Engineer: The target is a DUF1990 family protein from Actinoplanes, or possibly one domain of it: MRGRSERRPAGVLGWDHDVVPELSYDVVGATRPEREVWDERPVGYRRYERTVCVGRGAADWARIGAGVLDWQVKTRSGFAVSPVGGDDYRLTARVGPVTVTEPIRVIETVDRAERRGFSYGTLTGHPVSGEEAFVAHRSADGLVWLTIRSLTRPACGAWRWAFPALLVAQRVYRRRYLRSMGRFPIR

The starting minibinder is: QEVLTPEEALLVVVVALILALFSGRNVSIDVEIRLPSGKIYTFKRTFRLKGASEEEKRKVLAEVTSEAEELLDRADDDDDDDDDDD

Structure prediction before any mutation:
Amino acid sequence: MRGRSERRPAGVLGWDHDVVPELSYDVVGATRPEREVWDERPVGYRRYERTVCVGRGAADWARIGAGVLDWQVKTRSGFAVSPVGGDDYRLTARVGPVTVTEPIRVIETVDRAERRGFSYGTLTGHPVSGEEAFVAHRSADGLVWLTIRSLTRPACGAWRWAFPALLVAQRVYRRRYLRSMGRFPIR
Amino acid sequence: QEVLTPEEALLVVVVALILALFSGRNVSIDVEIRLPSGKIYTFKRTFRLKGASEEEKRKVLAEVTSEAEELLDRADDDDDDDDDDD
């Protein structure tokens, strides 16, 4: 039949389409997990970078590098990590009687002899918008480091009013991340 | 009444604050916080955000942020790291 006379069923216009989630921010890849020096300072984002010593030597490097790639920074900090499909995951944390679910997408993975880690970004529906990177790396003196980077801004809409409270939660989780792979004191 | 670590308590406070913002009602929290030293700190707060102006919301959020910093600093001091003896 010719399409001119065909009307779409009312359900087509009002279809409950499964909307593929989209990244909710506009500086995709800006945490640069592959780079040792992080120069990017995107306007409109709160920027965070911290590096801590987490070990020394080849055995620590092997364990910590594998652990970072296996999401241990998050899973040791109170998150469950569930694959959704492709590069998409659901992060879930329980806070008292409340469960918080955060849809995210892995942006870049780095797996080199001296640098192993990845970045992920937030998908639409998340209360904040941004990107995080978790990177294990080894320096020439044999020390093993964990670097965490993030770019964060308020989500669109009503969630922007909760942003200052969400920043408090972010500070708590950052403390957990920095302890998640152990600490190796340097004098 | 549950005894919480400082980090758990701050996450509960964040949830309560968000609930107060969206419900338009006051929310009260009364928890005990175990510092790393074993000392107990009582955290009791009421978030009065029903009908609050933007300025009042900003003040509450600034106060919570300041208290969060102080609580985390207390926890760091009480967790004075014997393994960091230098």

Analyst: Every structure and outcome here is computed by a prediction model, and none is measured.

Engineer: Does F22Q reduce the binder's predicted affinity?

Analyst: No, it seems steady, so the baseline, our best design so far, stays. Phe22, on the binder's first helix, rests against the target's Ala158 and Trp159. Glutamine leaves them for Trp161, which may make up for losing the ring.

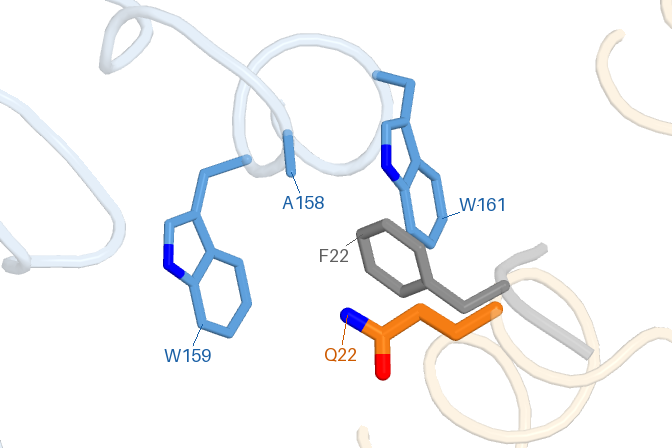
F22Q near the target's Ala158, Trp159 and Trp161, with the old side chain gray, the new one orange and target residues blue. Throughout, dashed lines are the polar contacts of just the one model drawn; a bond that most other predictions lack is treated as absent in the text.

Engineer: What would you anticipate from V14Y?

Analyst: A steep decline in predicted binding. Val14, in the first helix, fits against the target's Ala165, Val168 and Ala169. With tyrosine, the binder has no reliable placement. Such small target residues let the helices lie close, probably too close for a large ring.

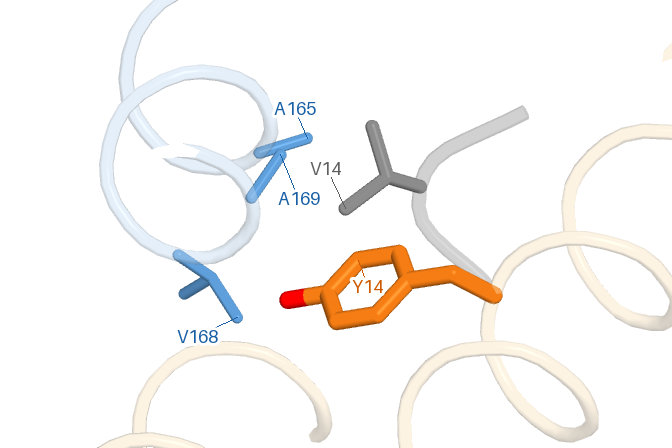
V14Y with the target's Ala165, Val168 and Ala169.

Engineer: Does L17P/I18E/L21W compromise recognition of the target?

Analyst: Yes, severely, in the prediction. The binder's Leu17 touches the target's Ala165, Ile18 meets Trp159 and Leu166, and Leu21 meets Ala162. The variant's docking is uncertain. Proline can break a helix, glutamate brings charge to a greasy patch, and tryptophan adds bulk, but their effects can't be separated here.

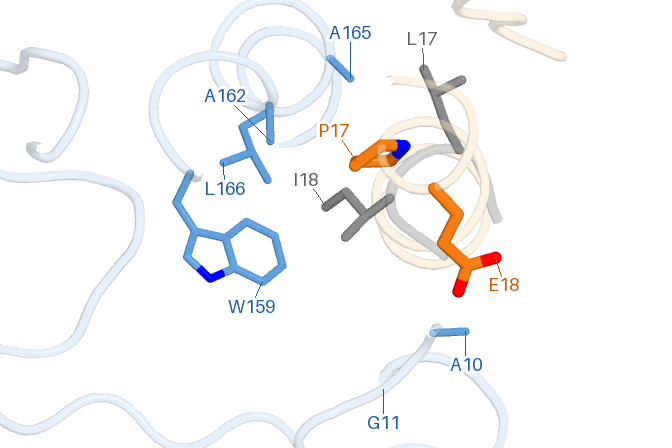
L17P and I18E, with target residues including Trp159, Ala162, Ala165 and Leu166.

Engineer: D86N: keep or toss?

Analyst: Either, as modelled binding is about the same; the baseline keeps aspartate. This is the binder's last residue, and neither side chain holds on to the target, so its charge seems to matter little.

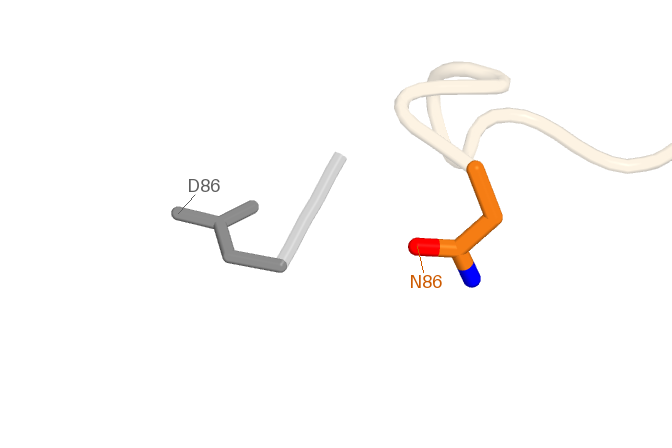
D86N, with the old binder laid onto the new pose and no target residue near enough to draw.

Engineer: Does E69K weaken predicted binding?

Analyst: Yes, affinity seems to decrease. Glu69, on the binder's second helix, lies against the target's Arg171 and forms a salt bridge with it. Lysine leaves the pose in doubt, plausibly because one positive charge now faces another.

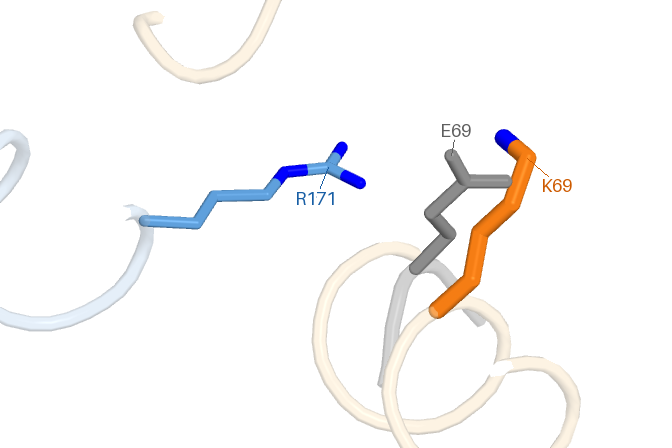
E69K and the target's Arg171.

Engineer: What would you expect from L11T?

Analyst: A large drop in computed binding. The binder's Leu11 nestles among the target's Val95, Ala169, Val172 and Tyr173. No convincing complex emerges with threonine, which is shorter and partly polar and likely leaves this hydrophobic pocket underfilled.

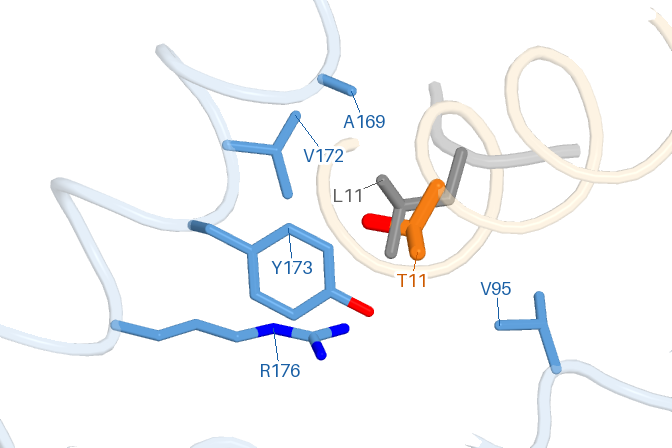
L11T among the target's Val95, Ala169, Val172, Tyr173 and Arg176.

Engineer: Does L72F compromise recognition?

Analyst: Yes, predicted recognition suffers badly. Leu72, in the second helix, leans on the target's Arg175. Phenylalanine is also hydrophobic, yet the binder finds no dependable position. I'd infer that the broad, rigid ring doesn't fit the space.

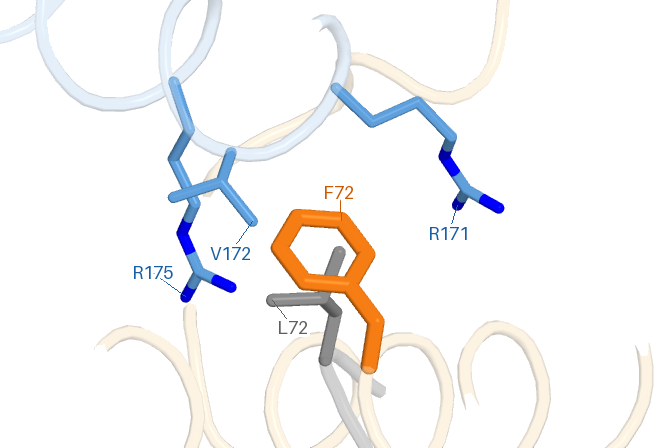
L72F beside the target's Arg171, Val172 and Arg175.

Engineer: T65A: keep or toss?

Analyst: Keep; predicted binding improves, making this the baseline. The binder's Thr65 only grazes the target's Pro164 and Val168, and alanine just brushes Val168. Meanwhile, the binder's Val14 loses the target's Ala169, and Leu17 loses Ala165. These contacts don't explain the gain, though alanine's greater preference for helices might.

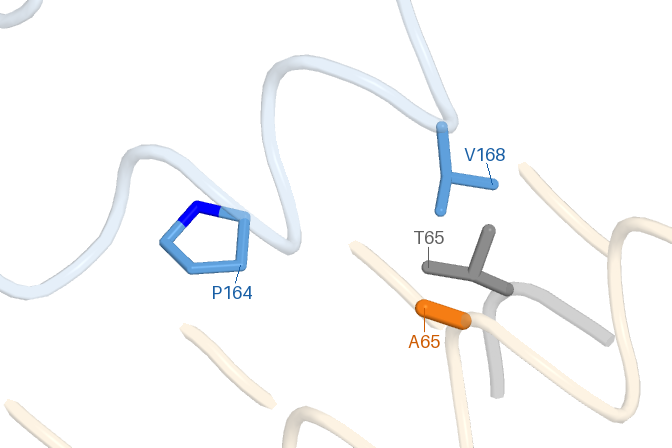
T65A near the target's Pro164 and Val168.

Engineer: Does L11F reduce predicted affinity?

Analyst: Yes, it seems to fall sharply. Leucine's fit against the target's Val95, Ala169, Val172 and Tyr173 gives way to an unresolved pose. Since threonine also fares poorly, this pocket appears to need the right size and shape as well as a greasy side chain.

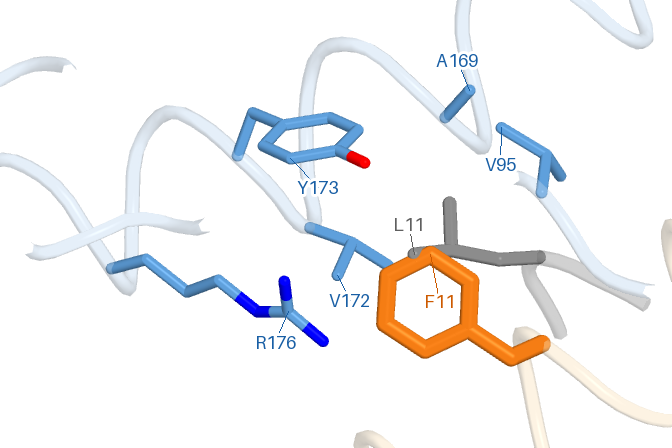
L11F among the target's Val95, Ala169, Val172, Tyr173 and Arg176.

Engineer: What would you anticipate from E7V/E8R/E69L?

Analyst: Much weaker binding in the model, with no trustworthy arrangement. The binder's Glu7 touches the target's Val172 and forms salt bridges with Arg175, Arg176 and Arg179. Glu8 skims Arg176, and Glu69 pairs with Arg171. Removing these acids while adding a positive charge probably suits that arginine-rich surface poorly, though no single swap can be blamed.

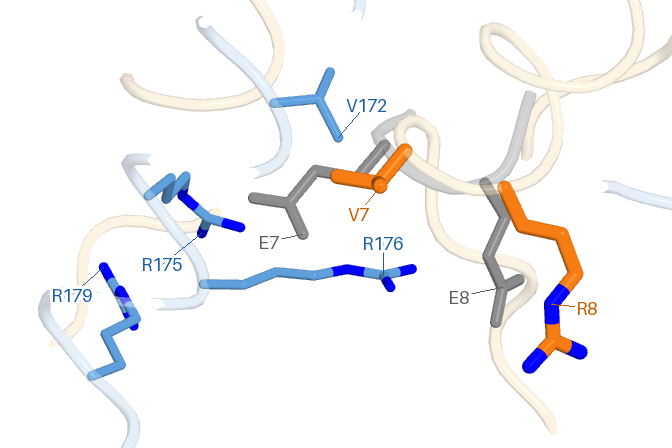
E7V and E8R facing the target's Val172, Arg175, Arg176 and Arg179.

Engineer: Does E54D compromise recognition?

Analyst: No, predicted recognition is essentially unaffected, and the baseline stands. Glu54, in the binder's second helix, makes only glancing contact with the target's Trp161. The shorter aspartate does likewise and retains the charge.

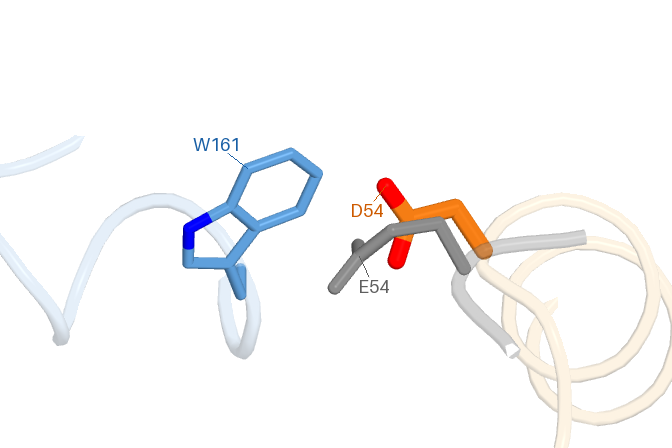
E54D near the target's Trp161.

Engineer: E7Q/L19Y/F22Y: keep or toss?

Analyst: Toss; modelled binding worsens greatly, and the docking becomes unreliable. In the baseline, Glu7 pairs with the target's arginines, Leu19 lightly touches Val98, and Phe22 covers Ala158 and Trp159. Glutamine can't form salt bridges, so neutralizing Glu7 is a reasonable suspect, but either tyrosine could contribute.

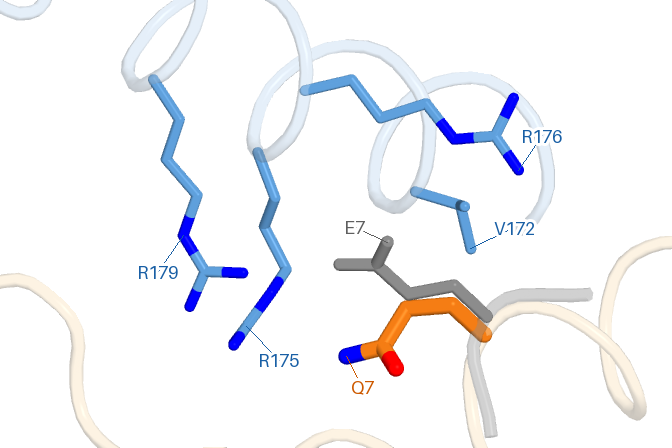
E7Q with the target's Val172, Arg175, Arg176 and Arg179.

Engineer: Does E7D lower predicted affinity?

Analyst: No, it seems steady, so Glu7 stays. Aspartate retains the contact with the target's Val172 and the salt bridges to Arg175 and Arg176, losing the one to Arg179. The binder's Glu69 also settles against Arg171. Negative charge at position 7 may matter more than reach.

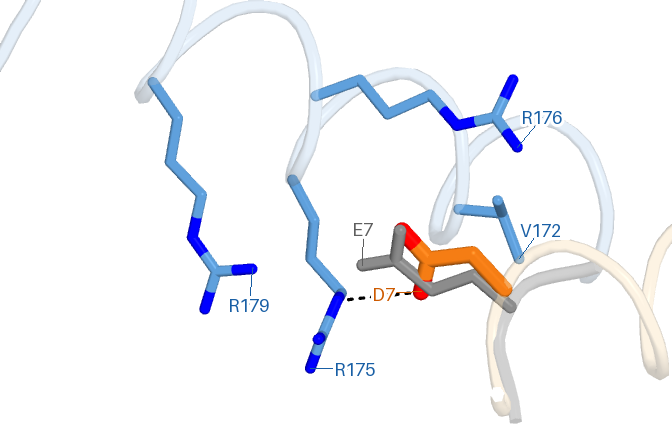
E7D with the target's Val172, Arg175, Arg176 and Arg179.

Engineer: What would you expect from A75L?

Analyst: A large improvement in predicted binding, and it joins T65A in the baseline. Ala75, in the second helix, hardly reaches the target's Arg175. Leucine lies against it, while the binder's Leu72 gives up that contact. The binder's Asp76 gains a salt bridge to Arg171, and Asp79 one to Arg175. Arginine has a hydrocarbon stem, so leucine may cover that while acids engage the charged tip.

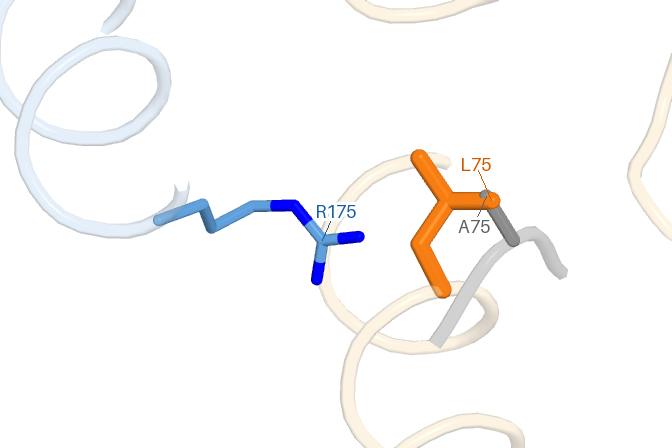
A75L and the target's Arg175.

Engineer: Does V14L/A68L/D81A compromise recognition?

Analyst: Yes, the prediction is worse. Leu14 keeps valine's contacts with the target's Ala165 and Val168 and adds Ala169. Ala68 sits snugly on Val168, whereas Leu68 scarcely meets it. Position 81 has no lasting contact either way. Despite some new packing elsewhere, the binder's Ile18 loses Leu166, and Glu69 loses its salt bridge to Arg171. The added bulk may shift the helices, but no swap is isolated.

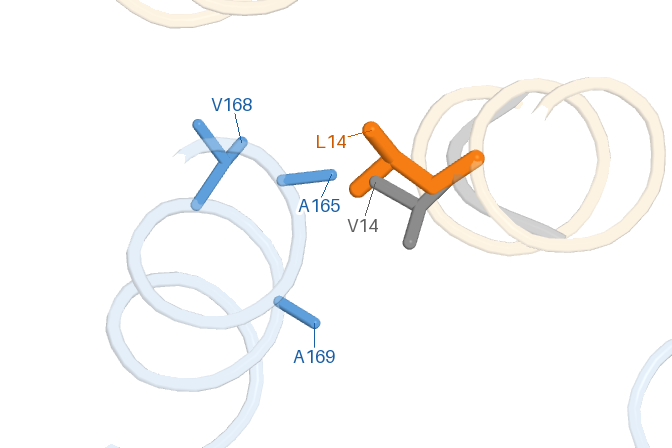
V14L against the target's Ala165, Val168 and Ala169.

Engineer: A9G/E69N/D80A: keep or toss?

Analyst: Keep; computed binding improves, and the baseline takes all three. The binder's positions 9 and 80 have no stable target contact before or after. Asn69 replaces glutamate's salt bridge to the target's Arg171 with a hydrogen bond, and the binder's Asp83 gains a salt bridge to Arg183. The credit belongs to the combination, but position 69 apparently can do without a negative charge.

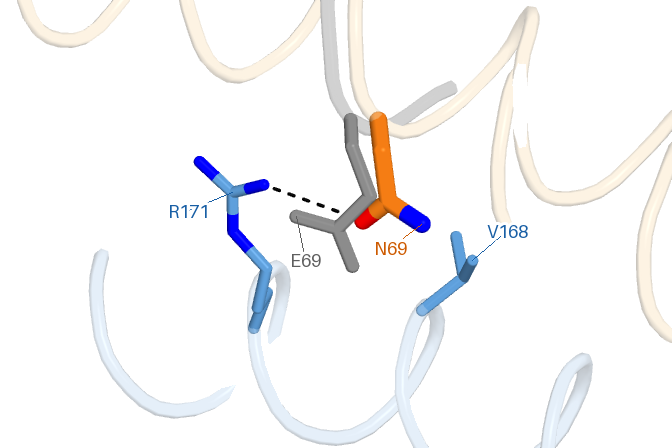
E69N near the target's Val168 and Arg171.

Engineer: Which design comes out best overall?

Analyst: The one carrying A9G/T65A/E69N/A75L/D80A. It is predicted to bind far better than the start, with a confidently modelled interface: QEVLTPEEGLLVVVVALILALFSGRNVSIDVEIRLPSGKIYTFKRTFRLKGASEEEKRKVLAEVASEANELLDRLDDDDADDDDDD

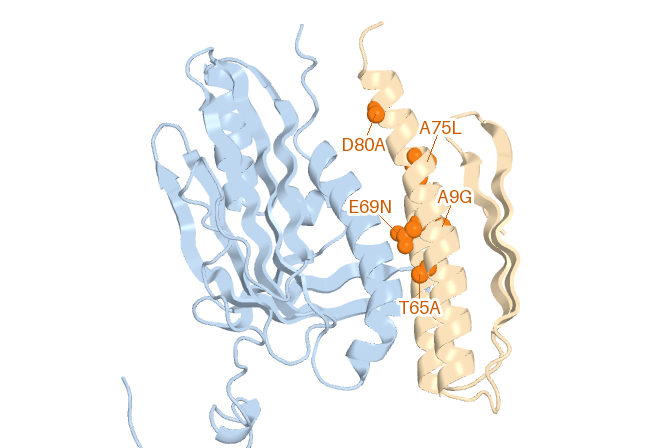
The whole final complex, with the target pale blue, the binder pale orange and side chains that differ from the start as orange spheres.

Engineer: So what does this target want from a binder?

Analyst: The predictions favor closely fitted hydrophobic side chains along the target's helical surface from Ala158 to Tyr173. On the binder's first helix, that means leucine at 11 and a compact valine at 14, supported by Leu10, Val15 and Ile18. On the second, they favor alanine at 65 and leucine at 72 and 75, with Ala68 against the target's Val168.

For the target's arginines, they favor acidic or hydrogen-bonding partners: glutamate or aspartate at binder position 7, and glutamate or asparagine at 69. In the final model, the binder's Asp73, Asp76, Asp79 and Asp83 add salt bridges across Arg171, Arg175 and Arg183. Positions 22, 54 and 86 each tolerate a swap.

The predictions argue against aromatic rings at 11, 14 and 72, threonine at 11 and lysine at 69. Less certainly, since these come with other swaps, they discourage neutralizing position 7 or putting proline or charge into the first helix's hydrophobic face.